# Side-chain changes in a nanobody against a Knr4/Smi1-like protein

A tryptophan on a β-strand marks the site that this nanobody (VHH) faces on its target, a Knr4/Smi1-like domain-containing protein from Gammaproteobacteria. Around it lie glutamates, aromatic helix residues and glycine-containing loops. All structures and outcomes here are model predictions, untested by experiment.

Target: MDIKLKVKELIAEGYVEGELQVDPLWYIIWEPEEIEQFNSEYQFSKYAPEFIGFGESGSNELLAVNDKGEVFTIPAIGMESQYAEKIASSIDELKQYMEKTI

Starting binder: QVQLVESGGGLVQAGGSLRLSCAVSGRSSVTNIIGWFRQAPGKEREFVAGIDWDDGSTYVADSAKGRFTISRDNAKNSVYLQMDSLKPEDTALYYCAALRFVYNVDGTLIPRPYYWGQGTQVTVSS

Numbering is sequential along each chain and follows no antibody scheme. Every change is made in the binder, on the best design so far, called the parent.

## Round 1: R112H

R112, in CDR3, lies against target F38 and forms a salt bridge with target E56. According to the prediction, R112H makes the binder worse at holding the target. The variant cannot be placed reliably, perhaps because histidine is too short and too rarely charged to keep the bridge.

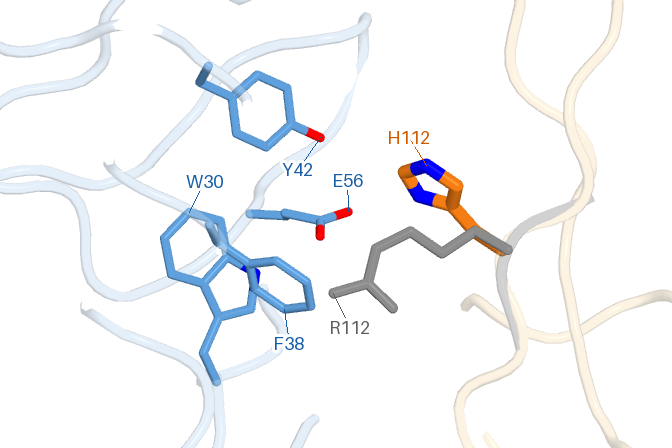
R112H overlaid on the parent's pose near target F38 and E56, with the old side chain gray, the new one orange and target residues blue. In every panel, a dashed line is a polar contact in that particular model; the text goes by what most predictions agree on, which may be fewer bonds.

## Round 2: S28V/V30I/Y103S

In CDR1, S28 hydrogen-bonds to target E17, and V30 touches target E17, W26 and I28. CDR3's Y103 rests on target N60 and I77. For this variant, predicted binding deteriorates, and the pose is uncertain. Losing the hydroxyl at 28 may contribute, but the changes cannot be separated.

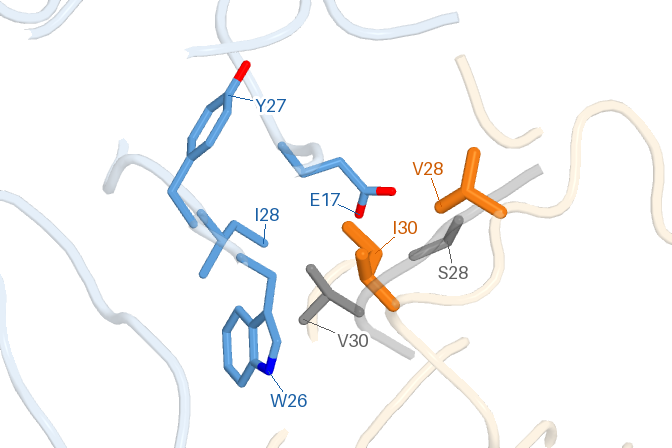
S28V and V30I overlaid on the parent's pose near target E17, W26 and I28.

## Round 3: Y103F/Y115V

Y103 contacts target N60 and I77, while Y115, in CDR3, lies against target E17 and hydrogen-bonds to it. The computed annotation is affinity-reducing, with no dependable placement. Both hydroxyls go, and the one at 115 may be missed by the glutamate.

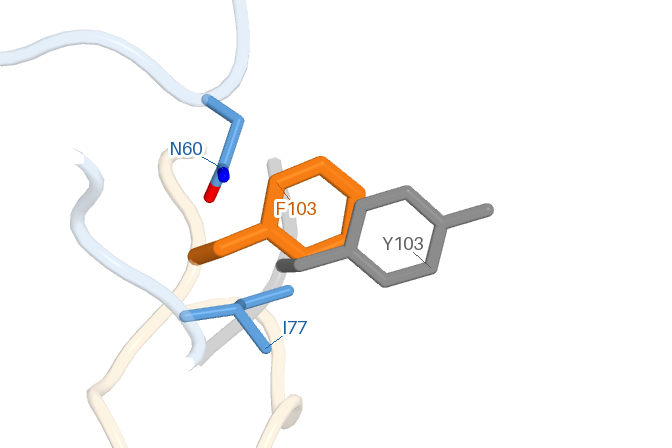
Y103F beside target N60 and I77.

## Round 4: S29F/N104D

S29, in CDR1, hydrogen-bonds through its backbone to target E17, and N104, in CDR3, grazes target I77. By the model's reckoning, this variant is a weaker binder than the parent. Its pose is unresolved; added negative charge may suit this acidic surface poorly.

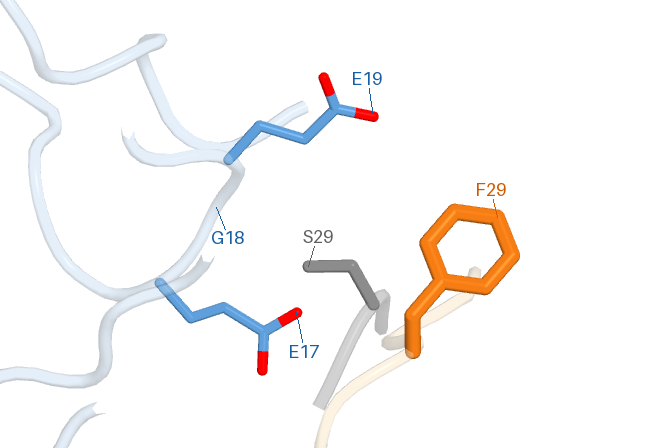
S29F overlaid on the parent's pose near target E17, G18 and E19.

## Round 5: I110Y

I110, in CDR3, has no lasting contact with the target. Were the binder to take on I110Y, the expected result would be a loss of binding. No trustworthy pose emerges, and the contacts do not explain why.

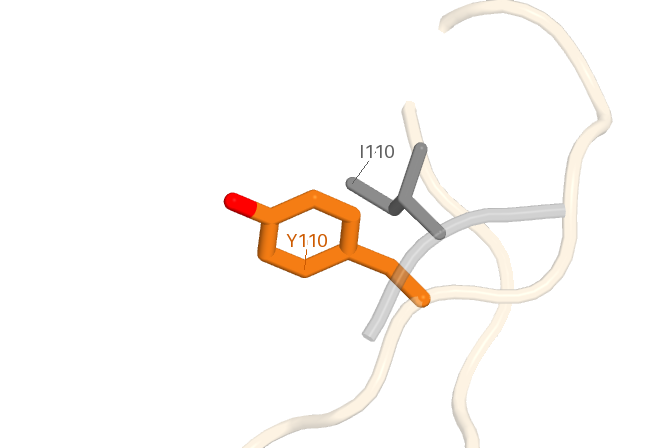
I110Y, with no target residue close enough to draw.

## Round 6: R112M/Y115H

R112 meets target F38 and E56, and Y115 meets target E17. With R112M/Y115H in place, the modelled binder appears to underperform the parent, without settling in one position. Methionine could still offer nonpolar contact but cannot form a salt bridge, one possible cause.

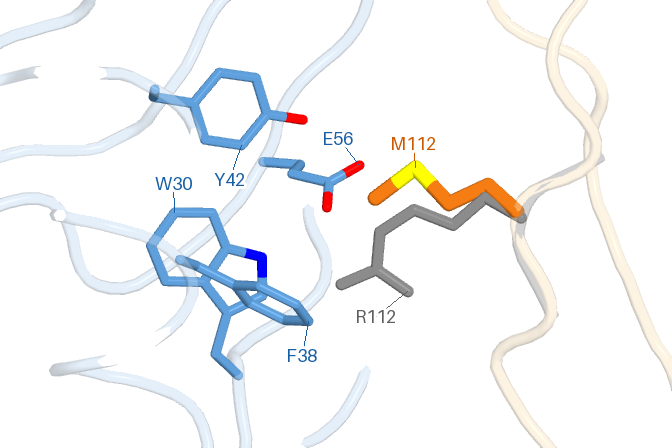
R112M overlaid on the parent's pose near target F38, Y42 and E56.

## Round 7: S28I/Y103H/N104W

S28 hydrogen-bonds to target E17, Y103 touches target N60 and I77, and N104 brushes that same I77. According to the prediction, these changes make the binder worse at holding the target. The geometry is uncertain, though a lost hydrogen bond or tryptophan's bulk could matter.

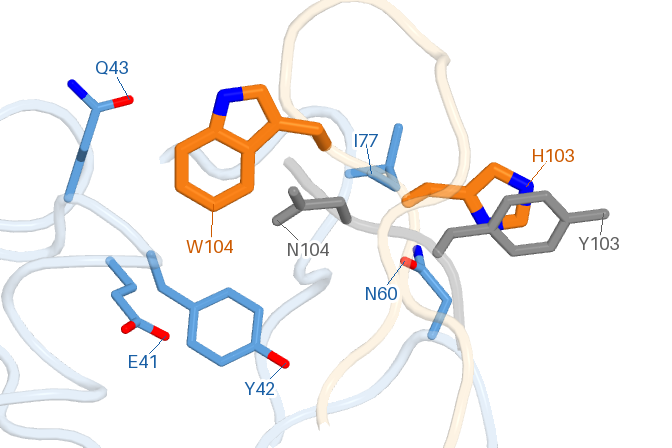
Y103H and N104W near target Y42, N60 and I77.

## Round 8: Y103G/Y114P

Y103 covers target N60 and I77. Y114, in CDR3, lies against target I28 and E56, hydrogen-bonding to the latter. For this variant, computed binding deteriorates, with no reliable arrangement. Glycine loosens a backbone and proline constrains it, so CDR3 may change shape.

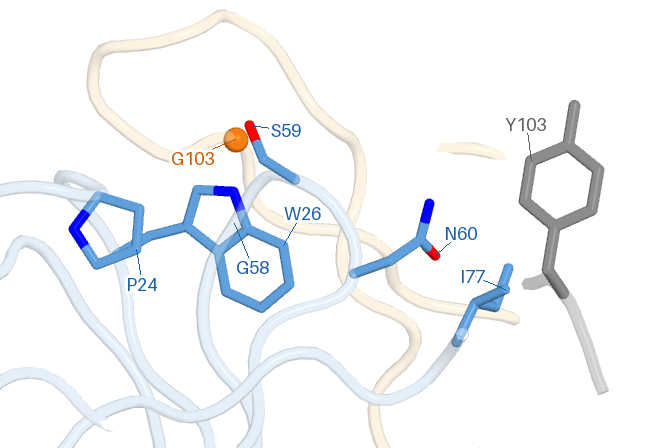
Y103G overlaid on the parent's pose near target N60 and I77.

## Round 9: Y114K

Y114 contacts target I28 and hydrogen-bonds to target E56. The predicted annotation for Y114K is strongly affinity-enhancing, and the variant becomes the parent.

K114 keeps the contact with target I28, hydrogen-bonds to the backbone of target I29 and forms a salt bridge with target E31. Binder R100, in CDR3, leaves target W26 for I28 and a salt bridge with E56. Binder R112 gains target Y42, while binder S29 loses its backbone bond. Lysine probably helps twice, by pairing with one glutamate and freeing another for R100.

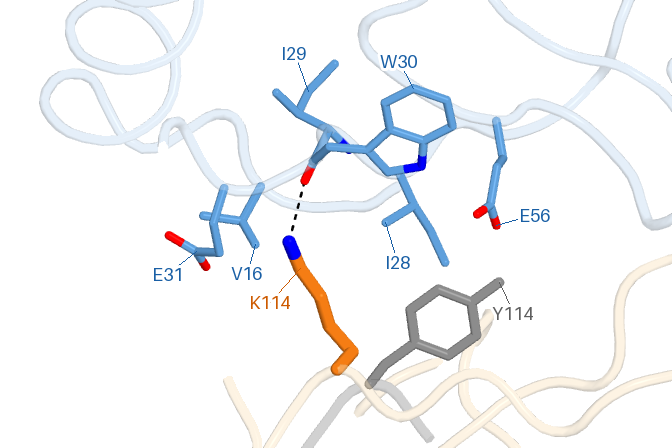
Y114K among target I28, I29, E31 and E56.

## Round 10: T31I/I110Y

T31, in CDR1, only skims target E17 and I28, and I110 makes no steady contact. By the model's reckoning, this variant is a stronger binder than the parent, and it is carried forward.

I31 sits against target E17 and I28, while Y110 just reaches target E41. Binder V30 gives up those first two contacts, and binder R100 trades target I28 for G58, bonding to its backbone. Isoleucine's larger nonpolar surface plausibly helps. I110Y alone fared worse, but on another parent, so credit remains unassigned.

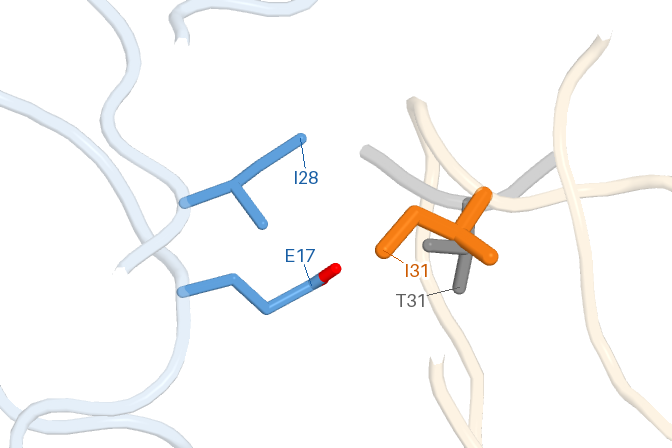
T31I beside target E17 and I28.

## Round 11: R112K

R112 now lies against target F38 and Y42, hydrogen-bonds to Y42, and forms salt bridges with target E41 and E56. Were the binder to take on R112K, the predicted result would be a large loss of binding. The pose becomes unreliable. Charge alone seems insufficient, probably because arginine's broad guanidinium group can serve several partners at once.

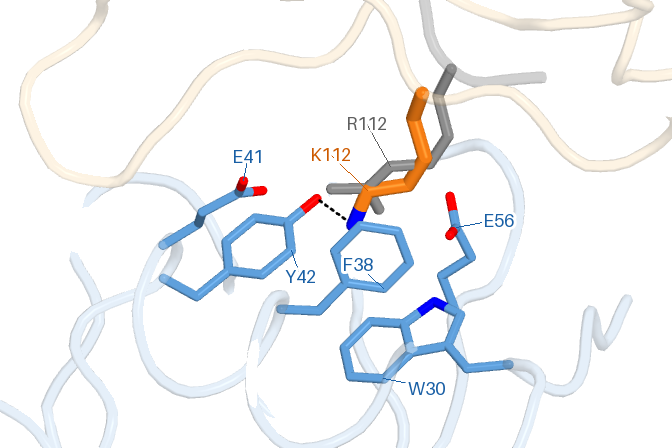
R112K among target F38, E41, Y42 and E56.

## Round 12: R100S/Y103F/K114N

R100 engages target E56 and G58, Y103 touches target I77, and K114 holds target I28, I29 and E31. With these changes in place, the modelled binder appears to underperform the parent badly, and its position is undefined. Removing two salt bridges together is a likely cause.

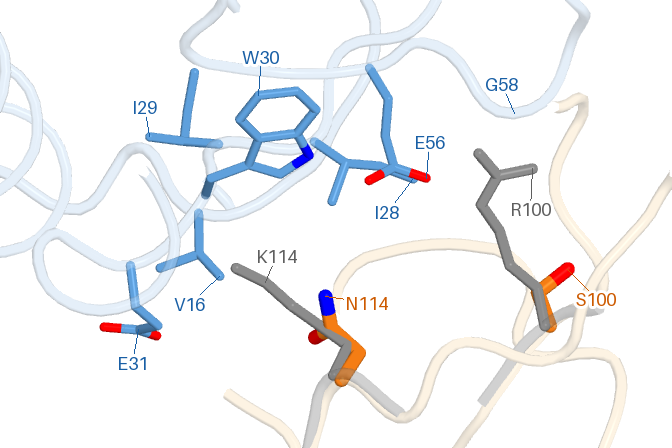
R100S and K114N overlaid on the parent's pose near target E31, E56 and G58.

## Round 13: V30L/R112N

V30 touches target W26, and R112 links target F38, E41, Y42 and E56. According to the prediction, V30L/R112N makes the binder far worse at holding the target. No credible pose results. Asparagine lacks arginine's reach and charge, which may matter, though V30L is not tested separately.

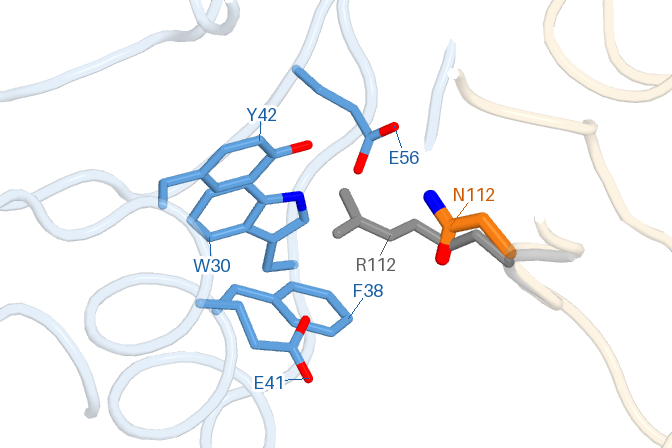
R112N overlaid on the parent's pose near target F38, E41, Y42 and E56.

## Round 14: I33V/W53L/K114Y

Neither I33 (CDR1) nor W53 (CDR2) steadily contacts the target, whereas K114 engages target I28, I29 and E31. For this variant, predicted binding deteriorates.

V33 and L53 stay clear of the target, and the pose shifts. Y114 touches target I28 and bonds to E56 again, abandoning I29 and E31. Binder R100 moves from target G58 to W26, and binder R112 loses its bridge to target E41. This partial reversal of round 9 suggests that position 114 is mainly responsible.

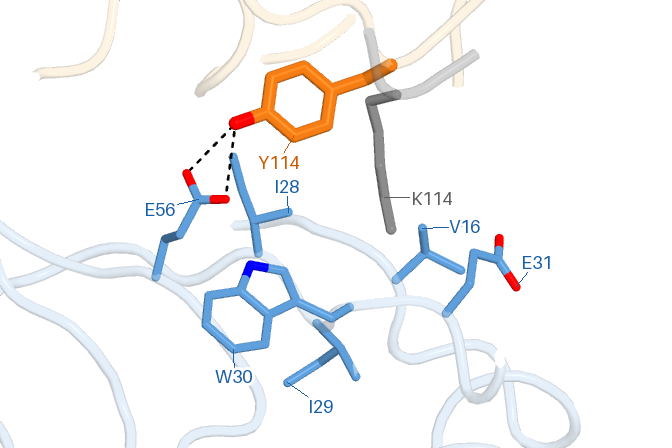
K114Y among target I28, I29, E31 and E56.

## Round 15: S29Y

S29 lightly brushes target W26. The computed annotation for S29Y is roughly affinity-neutral, and the parent is kept. Y29 rests against that tryptophan, but the added aromatic contact apparently brings little net benefit.

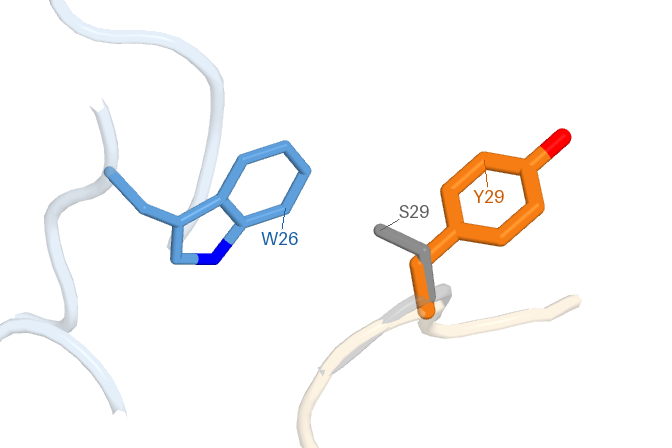
S29Y beside target W26.

## Round 16: Y103F/Y115W

Y103 touches target I77, and Y115 lies against target V16 and E17. By the model's reckoning, this variant is a much weaker binder than the parent and cannot be placed with confidence. Tryptophan may fit poorly at 115, although Y103F could also contribute.

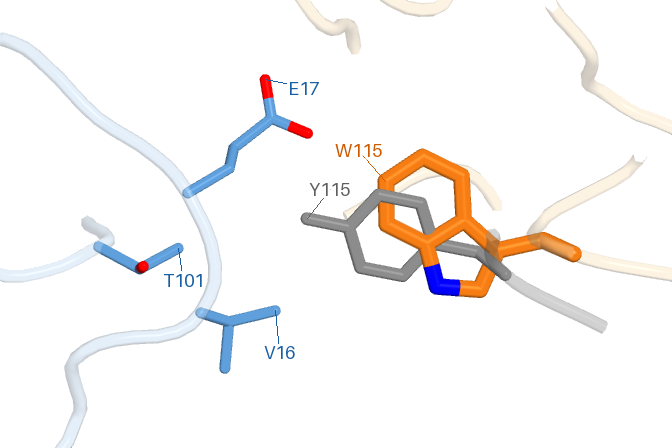
Y115W near target V16, E17 and T101.

## Round 17: S28N/R100H/P113R

S28 hydrogen-bonds to target E17, R100 engages target E56 and G58, and P113, in CDR3, has no persistent contact. Were the binder to take on these changes, the expected result would be a large loss of binding. The pose is doubtful. Histidine probably cannot sustain the salt bridge, and losing proline may loosen the loop.

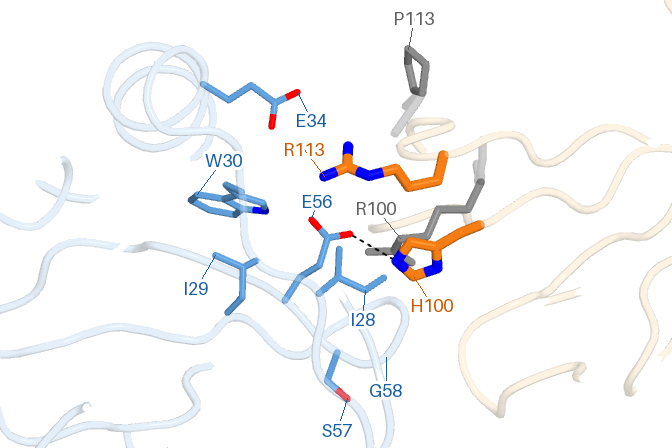
R100H and P113R near target E34, E56 and G58.

## Round 18: R100D/K114M

R100 and K114 form salt bridges with target E56 and E31, respectively. With R100D/K114M in place, the modelled binder appears to fall far below the parent, with no settled pose. Both positive charges disappear, and aspartate would likely repel target E56.

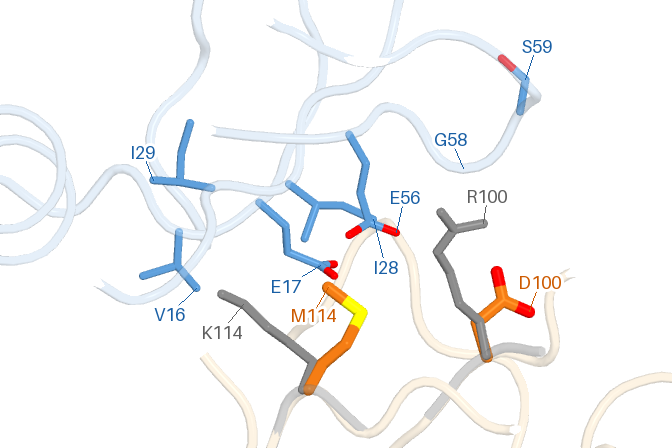
R100D and K114M overlaid on the parent's pose near target I28, E56 and G58.

## Round 19: V30Y/Y103N/V105R

V30 touches target W26, Y103 touches target I77, and V105, in CDR3, skims target E41, Y42 and Q43. According to the prediction, these changes make the binder better at holding the target, and they are kept.

Y30 spans target W26 and G58. N103 retains target I77, hydrogen-bonds to N60 and bonds through its backbone to Y42. R105 reaches target Y47, G78 and M79, with a backbone-to-backbone bond to G78 and another hydrogen bond to the M79 backbone. Binder S29 gains target W26, and binder R100 gains target I28 and the S57 backbone, while binder I31 loses target E17. The wider polar network plausibly explains the gain, but no change is isolated.

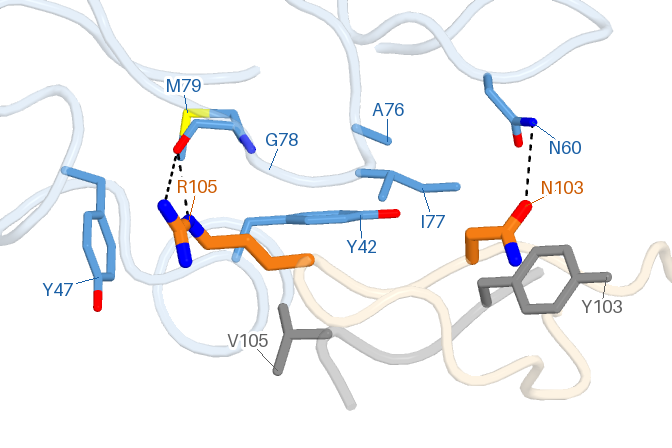
Y103N and V105R among target Y42, Y47, N60, I77, G78 and M79.

## What the target wants from a binder

The best design is that of round 19. It carries V30Y/T31I/Y103N/V105R/I110Y/Y114K, has a confidently modelled interface and is predicted to bind far better than the start.

Final binder: QVQLVESGGGLVQAGGSLRLSCAVSGRSSYINIIGWFRQAPGKEREFVAGIDWDDGSTYVADSAKGRFTISRDNAKNSVYLQMDSLKPEDTALYYCAALRFVNNRDGTLYPRPKYWGQGTQVTVSS

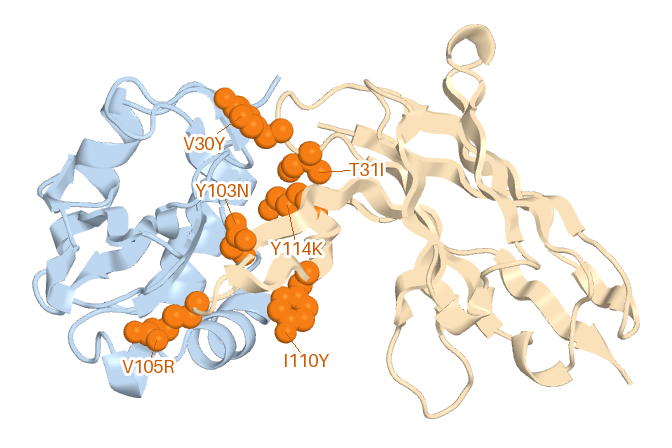
The final complex, with the target pale blue, the binder pale orange and side chains that differ from the start as orange spheres.

The predictions favor long, positively charged CDR3 side chains facing the target's glutamates. The best evidence supports binder K114, paired with target E31, and binder R112, spanning target E41 and E56 beside F38 and Y42. Binder R100 also pairs with target E56 and bonds to the backbone of target S57, G58 and S59.

With support only from combined changes, they favor binder Y30 on target W26, nonpolar I31 on target I28, small polar N103 at target N60, and long R105 along target G78 and M79. The hydroxyl-bearing S28 and Y115 hydrogen-bond to target E17, and framework Q1 meets target T101 and I102.

They argue against replacing binder R112, even with lysine, against removing the positive charge at 100 or 114, and more tentatively against altering S28 or Y115. An aromatic ring at binder position 29 is tolerated but offers no predicted advantage.